Client: My target is exodeoxyribonuclease III from Betaproteobacteria: MPKIVSANLNGIRSAAKKGFFEWLQKEAPDFVCVQELKAQAADMTEDFLAPAGYVGHFHYAQKKGYSGVGVYSRRQPDSVRIGFGNTEFDDEGRYVECDYGDLTVISVFGRSCCWLF

The starting binder is a nanobody: QVQLQESGGGLVQAGGSLRLSCAASEHISSAVILGWFRQAPGKEREFVAAILTLSDKIYYADSVKGRFTISRDNAKRTQYLQMSSLKPEDTAVYYCAALDFLLPSDEPDGFDYWGQGTQVTVSS

Folding the sequences together gives this model.
């Protein structure tokens, strides 16, 4: 059973200052679903996008400093879906689906559940 | 409020087949997971099958792979669970469920809509 963690960051830059990435290296979960990034792509440093031993995939909100979800994992996914695929629903950064072949991890706004299939 | 309604349960002999249906009272355009769960007496509710609606990927619990098929008909707002080669251990109340990414959720299993359940009983 893989170790999966869900974390509400309440801002990825603030979480970094509070030790989130040090925690990530120490605990080394197989998957981390993150919520409340409160950052857009331009705000993401290499250390946020791909911390050592991890790859990350994110759905950013159009509004700055708002919402956003992602998945950190120790494995490259076979495929990634970012967003619902509809501009009516996709402006708030609510959905990332990562498929690894033998399982799928989904990070969804307002949920800390990882869906393991 | 969206309501899910299961139908098609009943009594069947081992080796038999049943098709469960789950109709939604209205279209759920933001549903991203459709699923079936079951609960046997004295046991916790367990996952049976799911469709990830955006990618059309389908998943089954190991105990039902090769015997059960999940499907859907969006025009009818209905999902289905075709069960074949039924065993007494498949006896349970079966629930359909849907996860709506636009809703805030306090639901214990992370799904937003649940049906009332339909009893499936497989006699030996």
């Amino acid at each position: 059973m893989p170790k999966i963690v869900s974390a509400n960051l309440n801002g990825i830059r603030s979480a970094a200052k509070k030790g989130f990435f040090e925690w990530l290296q120490k605990e080394a979960p197989d998957f981390v679903c993150v919520q409340e990034l409160k950052a857009q792509a331009a705000d993401m440093t290499e250390d946020f996008l791909a911390p050592a031993g991890y790859v990350g995939h994110f759905h950013y909100a159009q509004k700055k400093g708002y919402s956003g979800v992602g998945v950190y994992s120790r494995r490259q996914p076979d495929s990634v879906r970012i967003g619902f695929g509809n501009t009516e629903f996709d402006d708030e950064g609510r959905y990332v689906e990562c498929d690894y072949g033998d399982l799928t991890v989904i990070s969804v706004f307002g949920r800390s559940c990882c869906w393991l299939f | 409020q969206v309501q899910l309604q299961e139908s098609g349960g009943g009594l069947v002999q081992a080796g038999g087949s049943l098709r469960l249906s789950c109709a939604a009272s209205e279209h759920i355009s933001s549903a991203v997971i459709l699923g079936w769960f079951r609960q046997a007496p004295g046991k916790e509710r367990e996952f049976v099958a799911a469709i990830l609606t955006l990618s059309d990927k389908i998943y089954y619990a190991d105990s039902v792979k090769g015997r059960f098929t999940i499907s859907r008909d969006n025009a009818k707002r209905t999902q289905y669970l075709q069960m074949s080669s039924l065993k007494p251990e498949d006896t349970a109340v079966y629930y359909c469920a849907a996860l709506d990414f636009l809703l805030p959720s306090d639901e214990p299993d992370g799904f937003d809509y649940w049906g009332q359940g339909t009893q499936v009983t497989v006699s030996s």

What is the site like?

Consultant: It combines hydrophobic target residues, including Phe84, Phe89, Tyr95, Ile106, Trp115 and Phe117, with charged ones such as Arg81, Asp99 and Arg111, mostly on strands and loops. Numbering runs sequentially along each chain, without an antibody scheme. Every structure and binding verdict here comes from prediction, not measurement.

Client: The first trial is A31T, in CDR1. The starting design has no reliable pose, so Ala31 has no assignable contacts. Would you expect A31T to help this binder engage the target?

Consultant: No, predicted engagement seems unaffected. The pose stays uncertain, leaving no contacts to interpret, and the starting design remains the incumbent, our best so far.

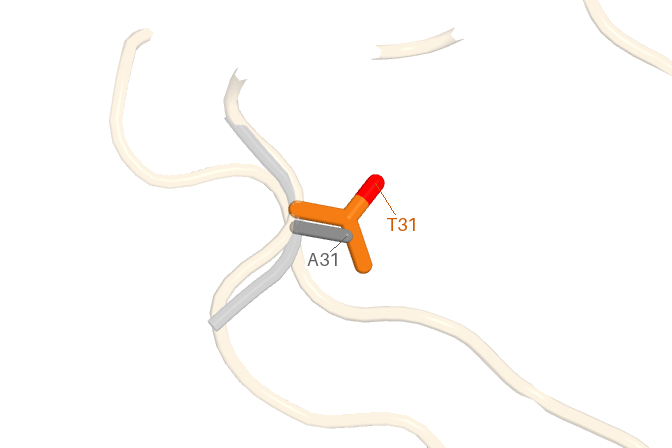
A31T, with no target residue near enough to draw; close-ups show old side chains in gray, new ones in orange and target residues in blue. The close-ups each come from a single predicted structure, whose polar contacts are dashed; a bond that most other predictions lack is treated as absent in the text.

Client: Binder Pro104, in CDR3, likewise has no defined partner. Would P104R help or hurt the interaction with the target?

Consultant: Help, by prediction, and it joins the incumbent. A credible pose appears, with Arg104 against target Phe109 and Gly110. The longer side chain may supply packing, or losing proline may free the loop to fit.

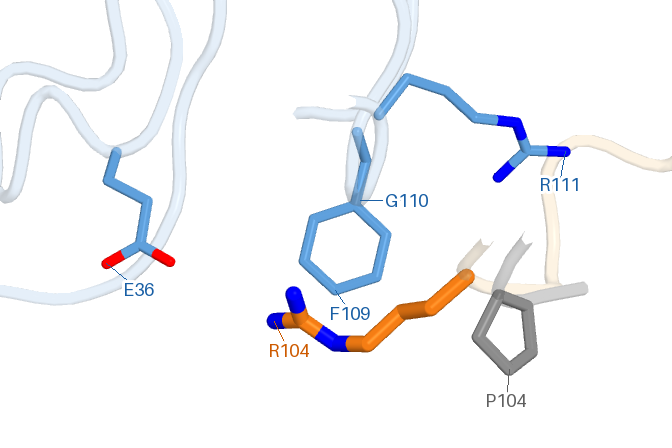
P104R with target Glu36, Phe109, Gly110 and Arg111.

Client: Binder Ser29, in CDR1, grazes target Phe84 and Phe89, while Leu99, in CDR3, rests against target Arg111 and Trp115. Does S29N with L99N render the binder less effective?

Consultant: Yes, less effective in the model, so neither is kept. The pose becomes uncertain again. Polar asparagine may be a poor partner for the tryptophan ring, though either edit could be responsible.

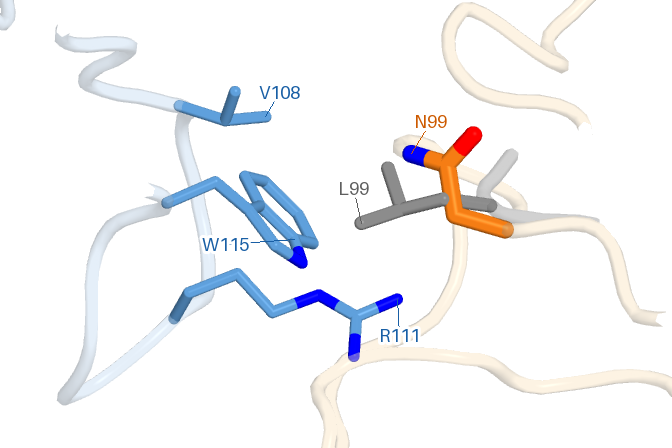
L99N with target Val108, Arg111 and Trp115.

Client: L99V alone replaces that same leucine beside target Arg111 and Trp115. Can you tell me whether binding gets worse or better?

Consultant: Better, the prediction says, and L99V is carried forward. Val99 keeps the contact with Trp115 but gives up Arg111. A compact hydrophobic side chain may suit the ring while leaving the arginine more room.

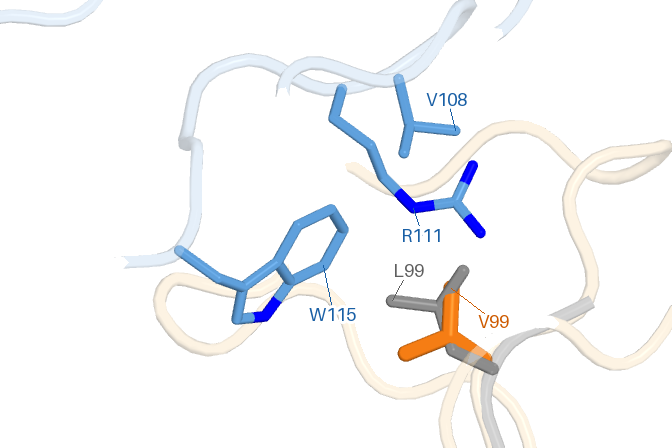
L99V with target Val108, Arg111 and Trp115.

Client: Binder Asp112, in CDR3, forms a salt bridge with target Arg111. Would D112Q make the binder better?

Consultant: Probably not; it is predicted to be far worse, and the incumbent stays. No dependable pose remains. Glutamine can hydrogen-bond but carries no charge, which suggests that the charge pairing anchors this loop.

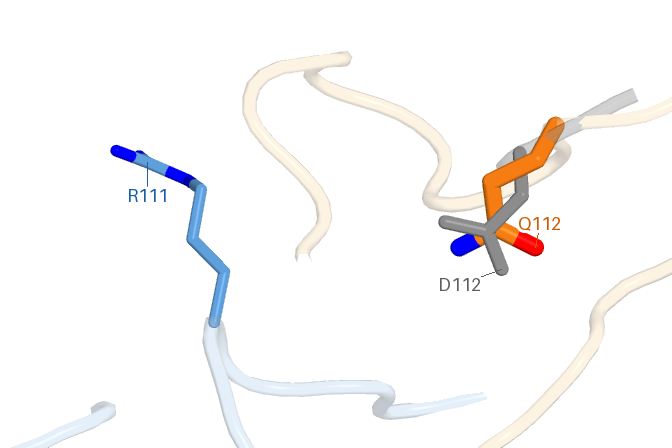
D112Q with target Arg111.

Client: Binder Leu54, in CDR2, nestles against target Arg81, Phe84 and Tyr95, and its backbone hydrogen-bonds to Arg81. Would you expect L54M to help engagement?

Consultant: No, it is expected to hinder engagement, so leucine stays. Met54 keeps those contacts, but binder Phe101 loses its packing against target Tyr95. Perhaps the longer, more flexible methionine disturbs how its neighbours share that ring.

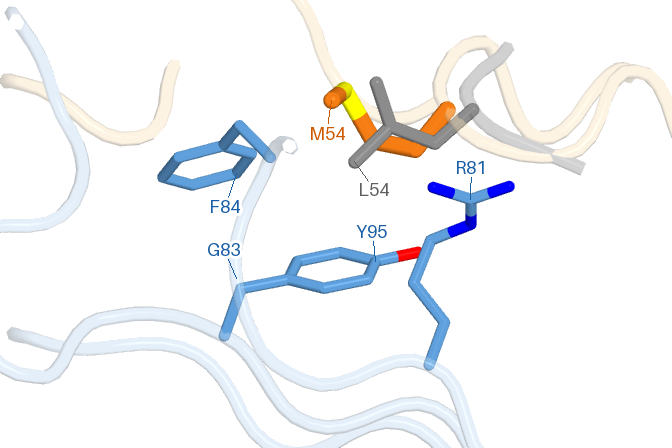
L54M with target Arg81, Gly83, Phe84 and Tyr95.

Client: Back at binder Asp112, the salt-bridge partner of target Arg111, would D112W help or hurt?

Consultant: Hurt, and badly, in the prediction; aspartate stays. The binder can no longer be placed reliably. Tryptophan can stack against arginine, yet both a polar and an aromatic replacement do poorly here, pointing to the missing negative charge.

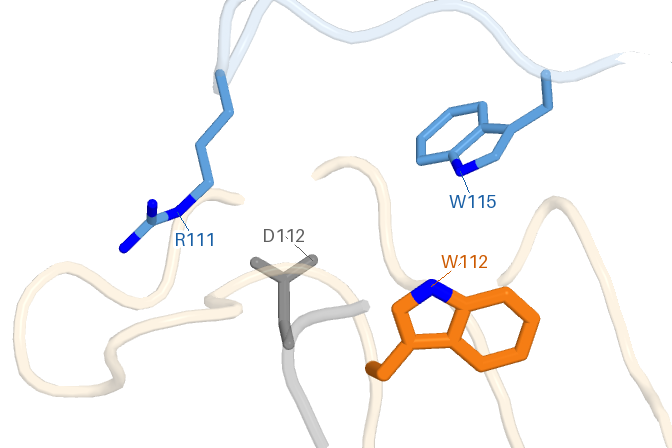
D112W with target Arg111 and Trp115.

Client: Binder Val32, in CDR1, touches target Phe84 and Tyr95, as does binder Leu54, which also meets target Arg81. Does V32A with L54Y render the binder less effective?

Consultant: Yes, far less effective as modelled, and both are dropped. There is no trustworthy pose. Alanine may leave a gap, and tyrosine may crowd the aromatic patch, but this trial cannot separate the two.

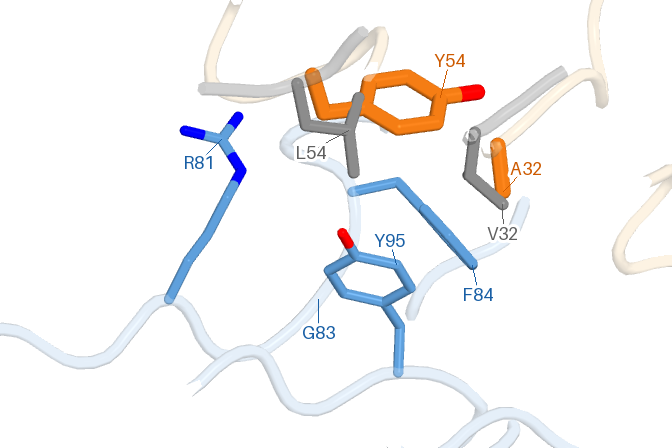
L54Y and V32A with target Arg81, Gly83, Phe84 and Tyr95.

Client: V32I enlarges the valine lying against target Phe84 and Tyr95. Does binding get worse or better?

Consultant: Better, most likely, on the computed result, so V32I enters the incumbent. Ile32 keeps both partners. Binder Ile33, Tyr59 and Phe101 gain packing against target Ile106, Leu103 and Val108, respectively, although Phe101 loses its backbone hydrogen bond to target Arg94. The extra carbon may fill space and help seat the wider hydrophobic face.

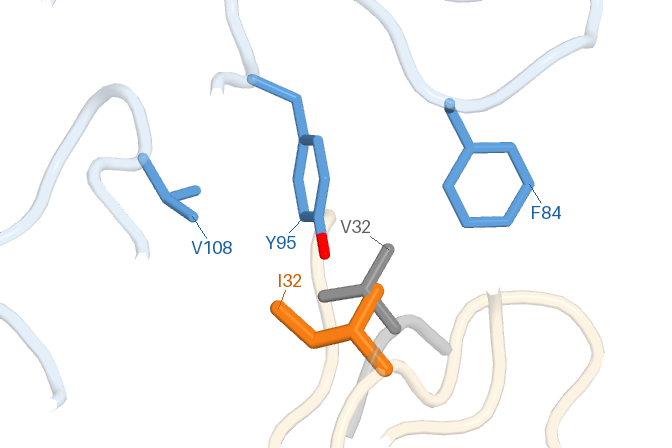
V32I with target Phe84, Tyr95 and Val108.

Client: Binder Lys57, in CDR2, lies against target Asp99 in a salt bridge, and the backbone of binder Gly110, in CDR3, hydrogen-bonds to target Arg111. Would K57N with G110Q make the binder better?

Consultant: Probably not; the prediction is far worse, so the incumbent holds. Asn57 offers Asp99 only a hydrogen bond, and Gln110 merely brushes target Arg111 and Trp115. Binder Leu54 loses its bond to target Arg81, while binder Tyr59 and Phe101 lose packing against target Leu103 and Arg94, respectively. Removing the charge, the glycine's flexibility or both may unsettle the interface.

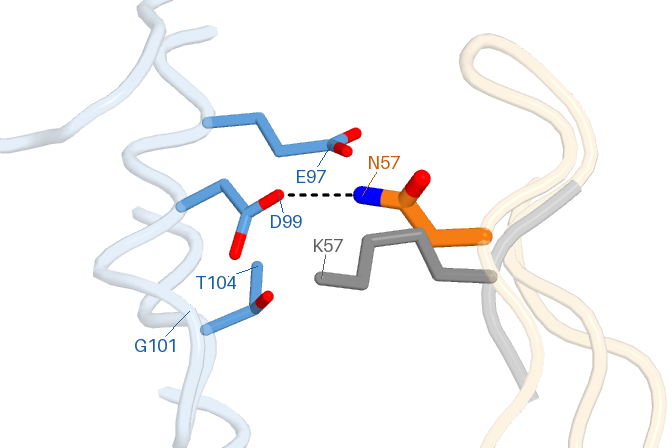
K57N with target Glu97, Asp99, Gly101 and Thr104.

Client: Binder Phe111, in CDR3, only skims target Trp115. Would you expect F111V to help engagement?

Consultant: No, the model suggests it hinders engagement, and phenylalanine stays. Val111 has no lasting target contact. So faint a lost contact hardly explains the result; the ring may support CDR3 from within the nanobody.

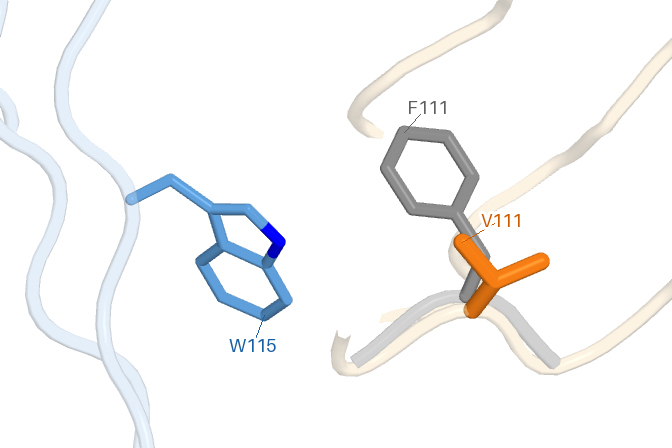
F111V with target Trp115.

Client: Binder Pro108, also in CDR3, just reaches target Cys113. Would P108Y help or hurt the interaction?

Consultant: Hurt, by a large predicted margin, so proline is retained. Tyr108 makes only glancing contact with target Ser112, Cys113 and Cys114. Meanwhile binder Arg104 loses its packing against target Phe109, and binder Ser105 its backbone pairing with target Ser112. Proline may hold the loop in shape, or tyrosine may be too bulky.

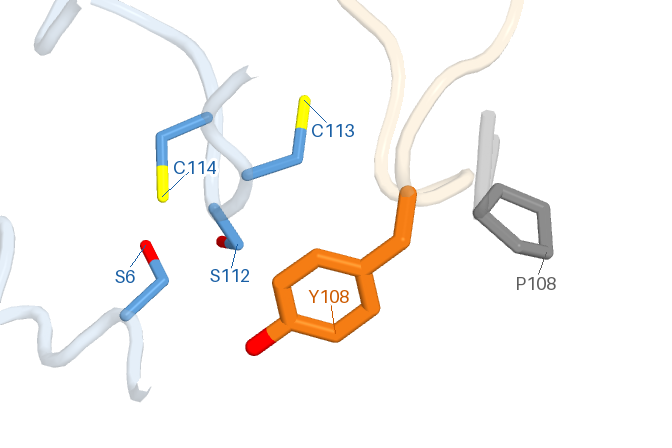
P108Y with target Ser6, Ser112, Cys113 and Cys114.

Client: In CDR2, Ala50 sits against target Phe117, and Lys57 pairs with target Asp99. Does A50E with K57F render the binder less effective?

Consultant: Yes, far less effective by prediction, and neither is adopted. No convincing pose emerges. Glutamate would put a charge against a hydrophobic ring, and phenylalanine cannot form the salt bridge; either could account for it.

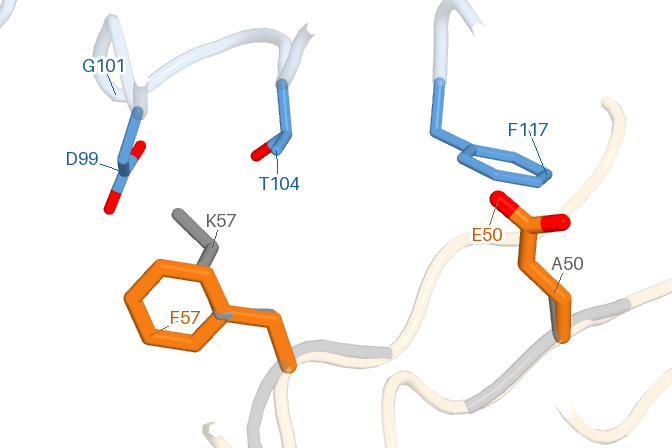
K57F and A50E, laid onto the incumbent's pose, with target Asp99, Gly101, Thr104 and Phe117.

Client: Binder Asp56, in CDR2, has no consistent target partner, whereas Phe101, in CDR3, contacts target Phe84, Phe89, Arg94, Tyr95 and Val108. Can you tell me whether binding gets worse or better with D56G and F101L?

Consultant: Better, according to the model, and both are carried forward. Gly56 still has no regular partner, and Leu101 keeps all but Val108. Binder Ser30 gains packing against target Phe89, and binder Leu102 against target Arg94. Leucine may let its neighbours settle closer, or glycine may ease the CDR2 turn; the credit cannot be divided.

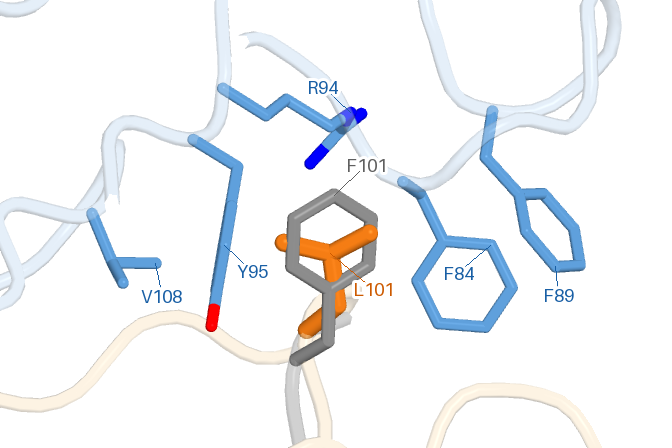
F101L with target Phe84, Phe89, Arg94, Tyr95 and Val108.

Client: Binder Leu103, in CDR3, hydrogen-bonds through its backbone to target Arg111. Would L103K make the binder better?

Consultant: Probably not; predicted binding looks about unchanged, so the incumbent stands. Lys103 makes the same bond, which plausibly depends little on the side chain.

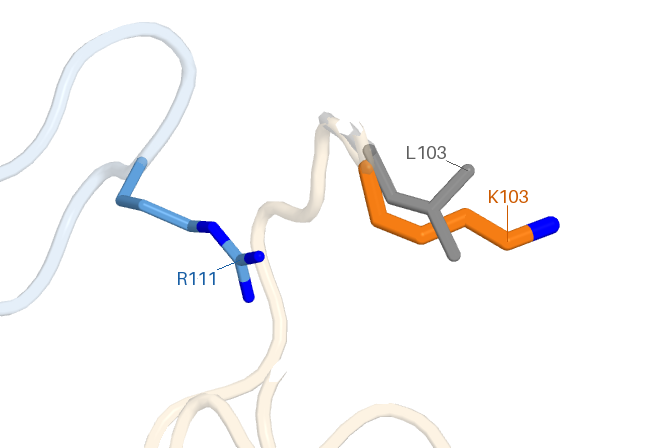
L103K with target Arg111.

Client: Which design is best overall?

Consultant: The one carrying V32I, D56G, L99V, F101L and P104R. It has a confidently modelled interface and is predicted to bind far better than the start.

Its sequence is: QVQLQESGGGLVQAGGSLRLSCAASEHISSAIILGWFRQAPGKEREFVAAILTLSGKIYYADSVKGRFTISRDNAKRTQYLQMSSLKPEDTAVYYCAAVDLLLRSDEPDGFDYWGQGTQVTVSS

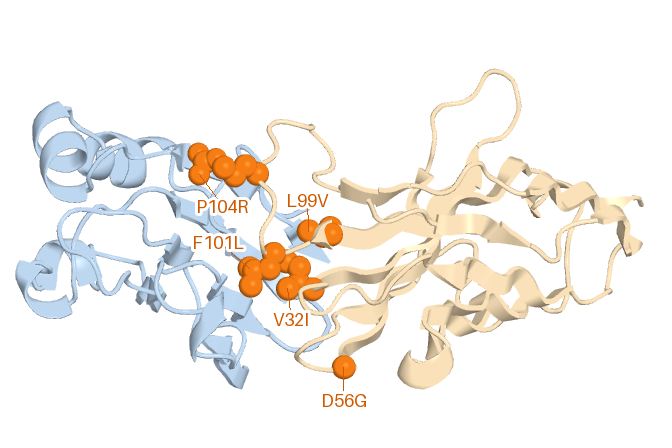
The final complex, with the target pale blue, the binder pale orange and side chains that differ from the start as orange spheres.

Client: What does this target want from a binder?

Consultant: The predictions favor branched aliphatic side chains against its aromatic rings: binder Ile32, Leu54 and Leu101 around target Phe84 and Tyr95, and binder Val99 on target Trp115. Leu101, however, is supported only together with binder Gly56. Binder Ile33, Phe47, Ala50, Leu52 and Tyr59 cover target Phe117.

They also favor complementary charges: binder Asp112 with target Arg111 and, judging only from paired edits, binder Lys57 with target Asp99. CDR3 follows the target loop from Phe109 to Ser112, using Arg104 for packing and its own backbone for hydrogen bonds, so binder Pro108, Gly110 and Phe111 seem worth keeping for shape.

On the binder, the predictions argue against neutralizing Asp112, putting methionine at 54, adding bulk at 108 or shrinking Phe111. Paired edits also cast doubt on alanine at 32, a charge at 50, tyrosine at 54 and a polar side chain at 99.